The target is a DUF3717 domain-containing protein from Burkholderia.

Target sequence: MESRIWTIGDIEQAINIWRARHASTEDGVLCKQARILAVPYTHMFLAGHESIDAAALSAEELDALKNALEPPSENRSE

Starting antibody Fv, with heavy chain (HC) and light chain (LC) each numbered sequentially: VH: EVQLVESGGNLVQPGGSLRLSCEVSGFTIGFYFMSWVRQAPGQGLEWLSIIALAGDAYYAESVKDRFTISRPDSKNTLYLQMNSLRAEDTGTYFCARDGNYSPYGIDVWGQGTTVTVSS VL: DIQMTQSPSSLSASVGDRVTITCQASQDISSFLNWYQQKPGKAPKLLIYGASSLQTGVSSKFSGSGSGTHFTLTISSLQPEDIATYYCQQRKSTPFSFGGGTKVEIK

Modelled complex:
Amino acid sequence: MESRIWTIGDIEQAINIWRARHASTEDGVLCKQARILAVPYTHMFLAGHESIDAAALSAEELDALKNALEPPSENRSE
Amino acid sequence: EVQLVESGGNLVQPGGSLRLSCEVSGFTIGFYFMSWVRQAPGQGLEWLSIIALAGDAYYAESVKDRFTISRPDSKNTLYLQMNSLRAEDTGTYFCARDGNYSPYGIDVWGQGTTVTVSS
Amino acid sequence: DIQMTQSPSSLSASVGDRVTITCQASQDISSFLNWYQQKPGKAPKLLIYGASSLQTGVSSKFSGSGSGTHFTLTISSLQPEDIATYYCQQRKSTPFSFGGGTKVEIK
């Protein structure tokens, strides 16, 4: 898998997308994918890192990020 | 309208404890980093603590092990538990929301609540 | 910990003057520097983030510049409503320390 640079803004946007997809009756509780992304997001936020290499993300983190930010292609819901 | 309203500031003796509250409205508190910042009378701003989206907390060395930031589920309220208070903890305590799209910034501040630690 | 040194600690200027406030970091903080305005008796307000980015709703009379260890905030034309104390804050690493402040007054 080719290395890619992600920004803290990309991760923030992905978290917001996952929140919107999994809106629930539980106020303030993060869904699984948002909780996964919160880890690198918090590290970057507290360390003043604007970007991170995809190689520094776990497979779960990278999957959550890509599934949020990549255009939906062929999902037939119902 | 986004608002942060602090309360719980009081006069307390050295060694005492206080719990500050910050009620938020206009946003979901769990979606943002939340901070406490204080200001001694006639002095500058001092960053104290931040709580991250997943609830992990970080502190300035001056208050580490004495202060605890918390954000209980479903209350839309931020707390600062202050123990073993000292005279140098006297000041106005601001609840603060960090930004959501830019790397860094406290974009909303409360009005502050005043803590006085005196014999 | 990163120390932030602001200068001057206070200044007095005339209405319409261009005002420049500086902030120096004890180590390289890249562009992770914010400016806040605190009017007397009020809470602080974010003006500039990332050294030079203007916060939404803030007048363009405020501008920020710098990177590394030396930063400036400029007020292009000082007005009575700009009487305040201005603080820089580094965002490179916790603790997110503030400068000591610059108190701005009108002559």

All structures and binding effects here are computed estimates that experiments would have to confirm.

The first mutant changes Y to F at HC position 104, in CDR-H3, where the tyrosine packs against target F45 and G48 and hydrogen-bonds to the F45 backbone. The substitution greatly reduces predicted affinity relative to the parent sequence, meaning the best design so far. The phenylalanine rests on target Y41 and F45 but cannot make the hydrogen bond, and HC F31 loses its backbone bond to target R19. The hydroxyl probably helps hold the ring in place.

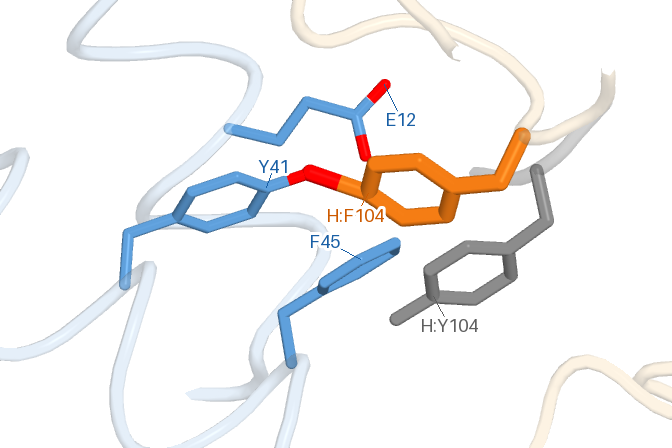
Y to F at HC 104 near target E12, Y41 and F45, with the old binder laid onto the new pose (old side chain gray, new orange, target residues blue). These views use one predicted model apiece and draw its polar contacts as dashes; the text counts only contacts that most of the models share.

The next mutant pairs L to H at HC position 53 with P to V at HC position 103. The CDR-H2 leucine packs against target Y41, while the proline has no steady contact. Together these are expected to weaken binding greatly. No reliable pose emerges. Polar histidine may suit Y41 less well than leucine, but either mutation could be responsible.

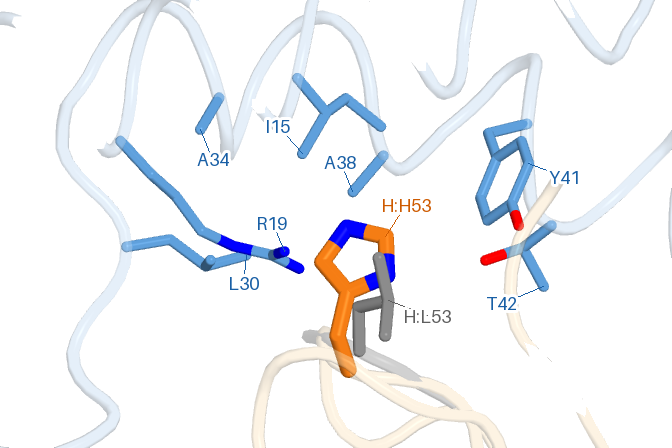
L to H at HC 53, overlaid on the parent pose near target I15, A38 and Y41.

Now F to W at HC position 31 accompanies R to S at LC position 91. The CDR-H1 phenylalanine lies against target R19 and hydrogen-bonds to it through its backbone; the CDR-L3 arginine grazes target F45 and G48. Versus the parent sequence, this is probably a far weaker binder. Its placement is uncertain, so we cannot tell whether the bigger ring or the missing arginine is at fault.

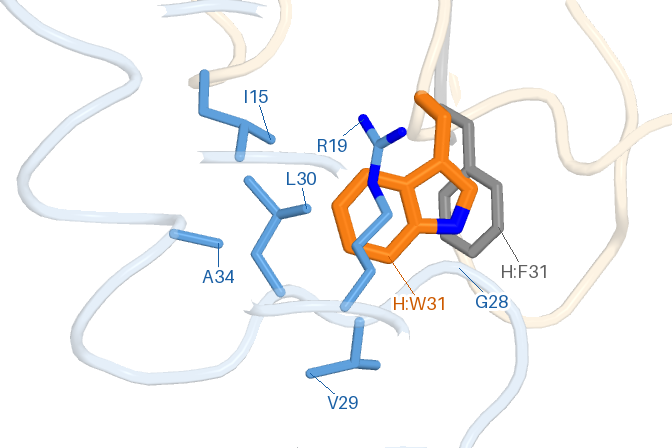
F to W at HC 31, overlaid on the parent pose near target R19, G28 and L30.

Another mutant combines L to Y at HC position 53, which contacts target Y41, with K to V at LC position 92, whose backbone hydrogen-bonds to that of target G48. Its predicted binding is judged much worse. The complex cannot be modelled with confidence. Tyrosine might crowd the interface, or branched valine might distort the bonding backbone.

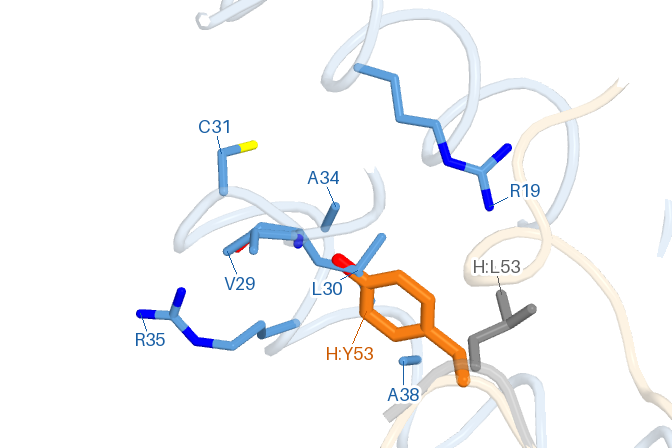
L to Y at HC 53, overlaid on the parent pose near target L30, A34 and A38.

The binder is next changed by N to R at HC position 100 and S to N at LC position 93. The old asparagine brushes target E12 and Y41, and the serine brushes target L46. The prediction is essentially no net effect. The arginine sits near the like-charged target R19, and the new asparagine only skims target L46 and A47. HC F31 gains contact with target L30 but loses its bond to R19. Neither new side chain seems to find a useful partner.

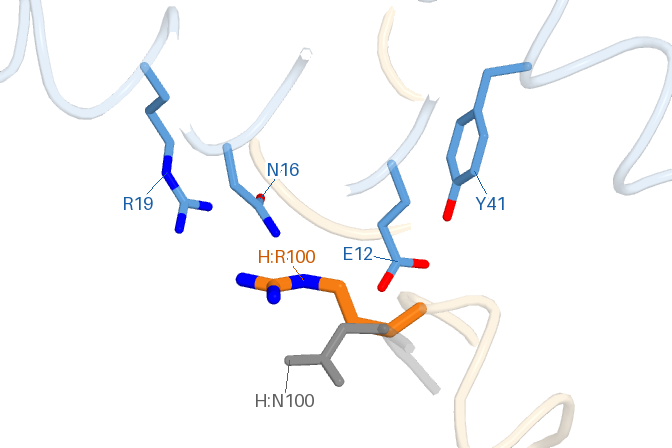
N to R at HC 100, with target E12, N16, R19 and Y41.

Changing F to N at HC position 31 replaces the ring that lies against target R19. This substitution reduces predicted affinity. The asparagine touches target G28 instead and the pose shifts. Some contacts form elsewhere, but HC A52, L53 and Y101 lose theirs with target T42, Y41 and E12, respectively. The ring may help steady the whole arrangement.

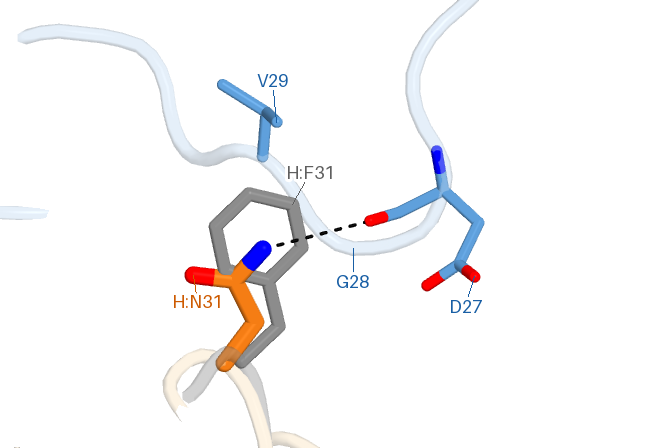
F to N at HC 31 near target D27, G28 and V29, with the old binder laid onto the new pose.

At HC position 98, in CDR-H3, D to V replaces an aspartate pressed against target F45. This is expected to leave binding about as is. Valine keeps that contact, LC F96 joins it, and HC Y104 reaches target I8. However, Y104 loses its bond to the F45 backbone, and LC T94 slips off target L46. A nonpolar neighbour should suit F45, but the gains and losses may cancel.

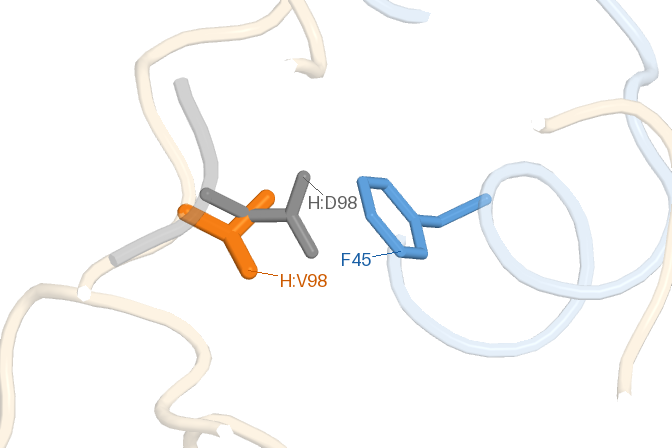
D to V at HC 98, with target F45.

With F to L at HC position 31, an aliphatic side chain replaces the ring on target R19. The mutant is probably a weaker binder than the parent sequence. Leucine still touches R19, but the backbone hydrogen bond is gone, as is the contact between HC A52 and target T42. Hydrophobicity alone seems insufficient; a flat ring may fit arginine better.

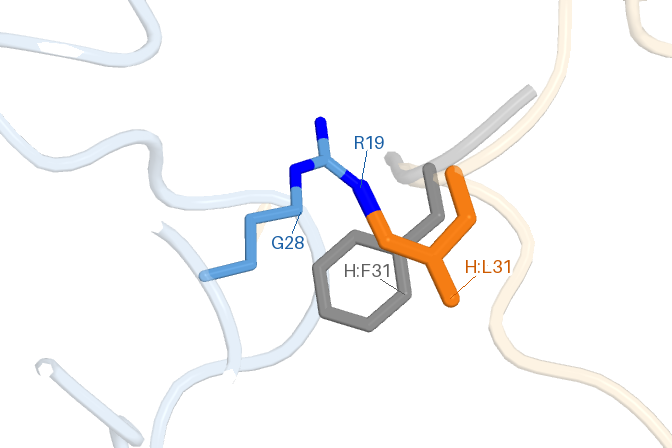
F to L at HC 31, with target R19 and G28.

F to Y at HC position 33 comes with Y to R at HC position 104. The phenylalanine nestles against target Y41, T42 and F45, and the tyrosine contacts target F45 and G48. Predicted binding is judged far worse. No dependable pose is found. Both mutations add polarity around F45, a plausible but unconfirmed cause.

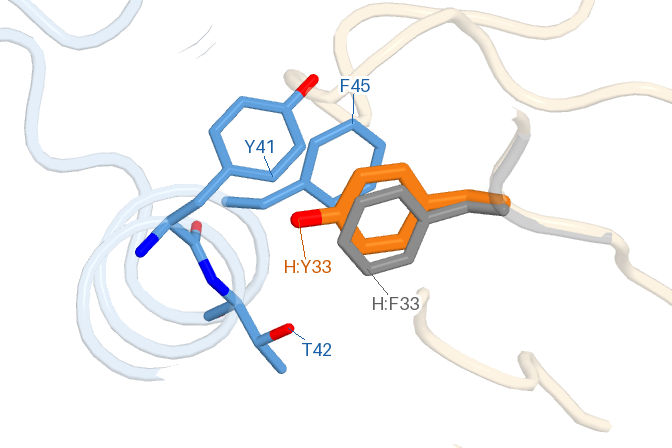
F to Y at HC 33, overlaid on the parent pose near target Y41, T42 and F45.

The binder then takes A to H at HC position 52 and D to R at HC position 98, whose old residues touch target T42 and F45, respectively. What follows in the prediction is severe impairment. The binding geometry is unresolved. Both replacements are considerably larger and may not fit against the target helix.

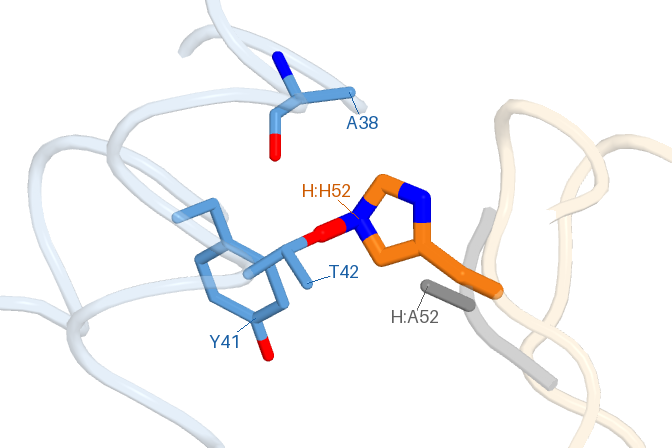
A to H at HC 52, with target A38, Y41 and T42.

Next, F to Y at HC position 31, beside target R19, joins P to F at HC position 103, which has no regular partner. The pair sharply reduces predicted affinity. Tyrosine still packs on R19 without the backbone bond, and the new phenylalanine finds no steady contact. LC T94 gains a backbone bond to target L46, while HC Y104 loses its bond to F45. These changes do not clearly explain so large a drop.

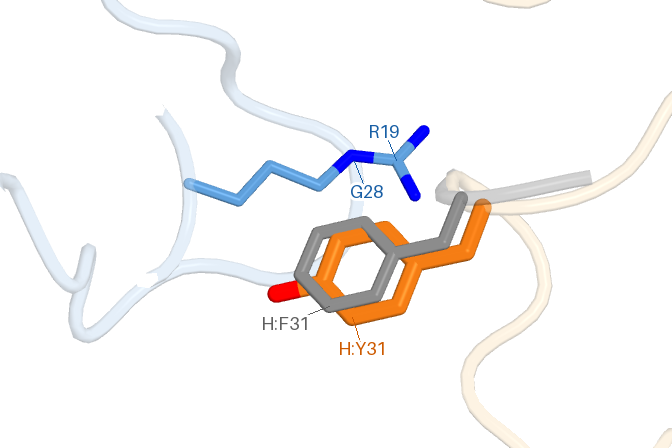
F to Y at HC 31, with target R19 and G28.

D to I at HC position 98 again replaces the aspartate against target F45. This mutation is expected to improve binding, and the mutant becomes the parent sequence. Isoleucine packs on F45, and HC Y104 moves its hydrogen bond to target E12, while LC R91 takes over the F45 backbone. HC F31 also gains target L30. Since valine removes the charge without benefit, isoleucine's extra carbon probably matters, perhaps by filling the space better.

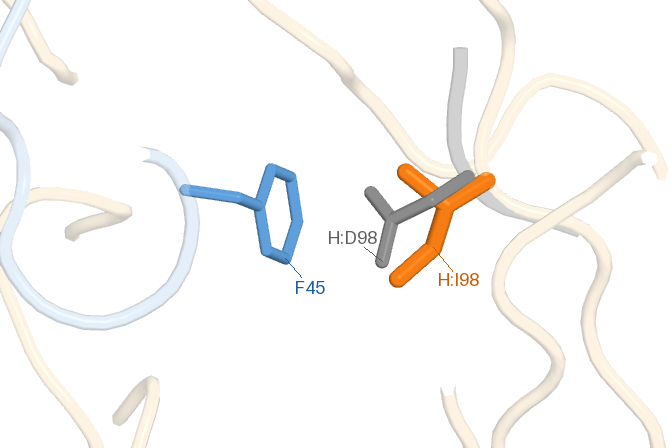
D to I at HC 98, with target F45.

On this background, F to N at HC position 31 removes a ring that touches target R19, G28 and L30. Versus the new parent sequence, the mutant is probably a far weaker binder. Asparagine touches and hydrogen-bonds to R19 but leaves the other two, and HC Y101 loses its backbone bond to target E12. One polar bond apparently cannot replace the ring's broad contact.

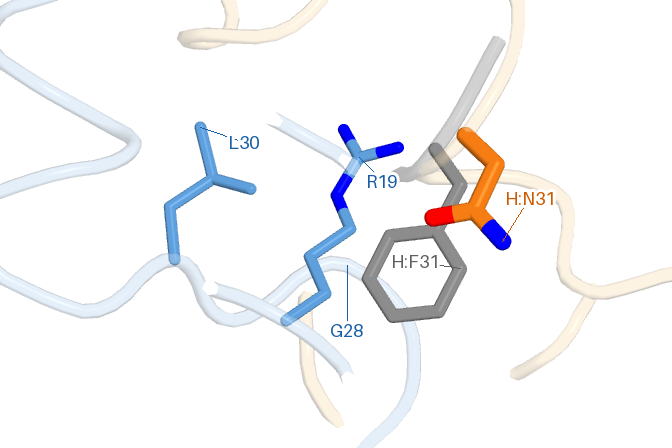
F to N at HC 31, with target R19, G28 and L30.

P to N at HC position 103 is now combined with T to E at LC position 94. The proline has no lasting contact, and the threonine just reaches target L46. Predicted binding is judged better, so both mutations enter the parent sequence. The glutamate packs against L46 and forms a backbone-to-backbone hydrogen bond with it; the asparagine remains unengaged. The gain may come from closer seating on L46, a more adaptable CDR-H3, or both.

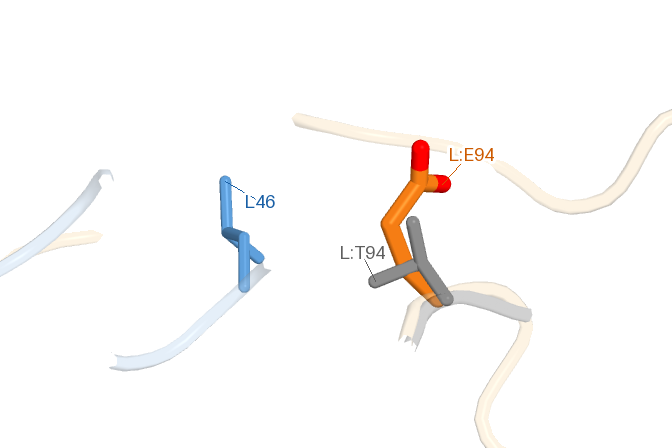
T to E at LC 94, with target L46.

The binder is then changed by A to L at HC position 54, in CDR-H2, where alanine lightly touches target L30 and A38. No appreciable net effect is predicted, so the parent sequence stays. Leucine packs against target R35 and A38, but HC Y58 loses target T42 and framework HC D73 loses target V29. The added bulk seems merely to trade contacts.

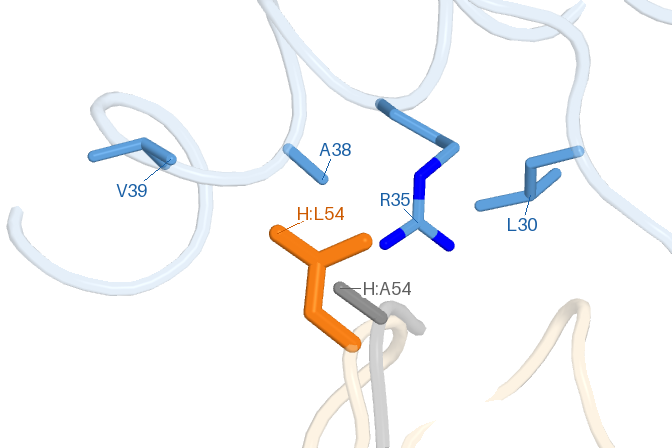
A to L at HC 54, with target L30, R35, A38 and V39.

The best design carries D to I at HC position 98, P to N at HC position 103 and T to E at LC position 94. It has a confidently modelled interface and is predicted to bind far better than the start.

Final sequence: VH: EVQLVESGGNLVQPGGSLRLSCEVSGFTIGFYFMSWVRQAPGQGLEWLSIIALAGDAYYAESVKDRFTISRPDSKNTLYLQMNSLRAEDTGTYFCARIGNYSNYGIDVWGQGTTVTVSS VL: DIQMTQSPSSLSASVGDRVTITCQASQDISSFLNWYQQKPGKAPKLLIYGASSLQTGVSSKFSGSGSGTHFTLTISSLQPEDIATYYCQQRKSEPFSFGGGTKVEIK

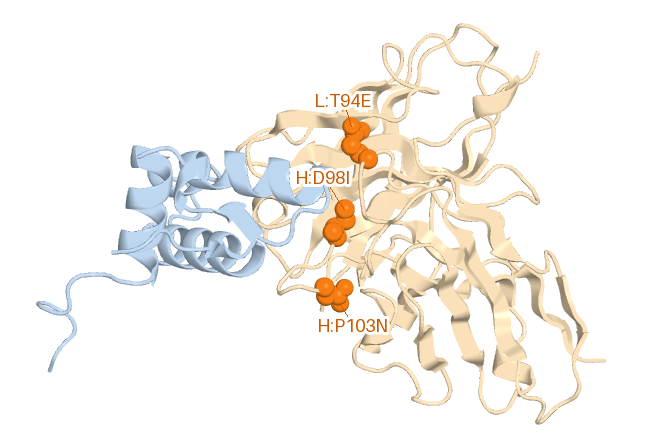
The final complex, with the target pale blue, the binder pale orange and the mutated side chains as orange spheres.

The predictions favor a nonpolar cradle for target Y41, T42, F45 and L46, built from HC F33, I50, A52, L53, Y58 and I98 with LC F96. At HC 98, isoleucine fares better than aspartate or valine. Phenylalanine is preferred at HC 31, against target R19. So is tyrosine at HC 104, whose ring packs on target I8 and F45 while its hydroxyl can bond to E12.

Around this core, HC Y101 hydrogen-bonds to target E12 and N16, the backbones of LC K92 and E94 bond to target G48 and L46, and LC F32 covers target G48 and E50. LC E94 is favored together with HC N103, their separate effects being unknown.

The predictions argue against leucine or asparagine at HC 31 and against losing the hydroxyl at HC 104. Larger or more polar residues at HC 33, 52 and 53, and arginine at HC 98 or 104, also look risky, though that evidence comes only from paired mutations.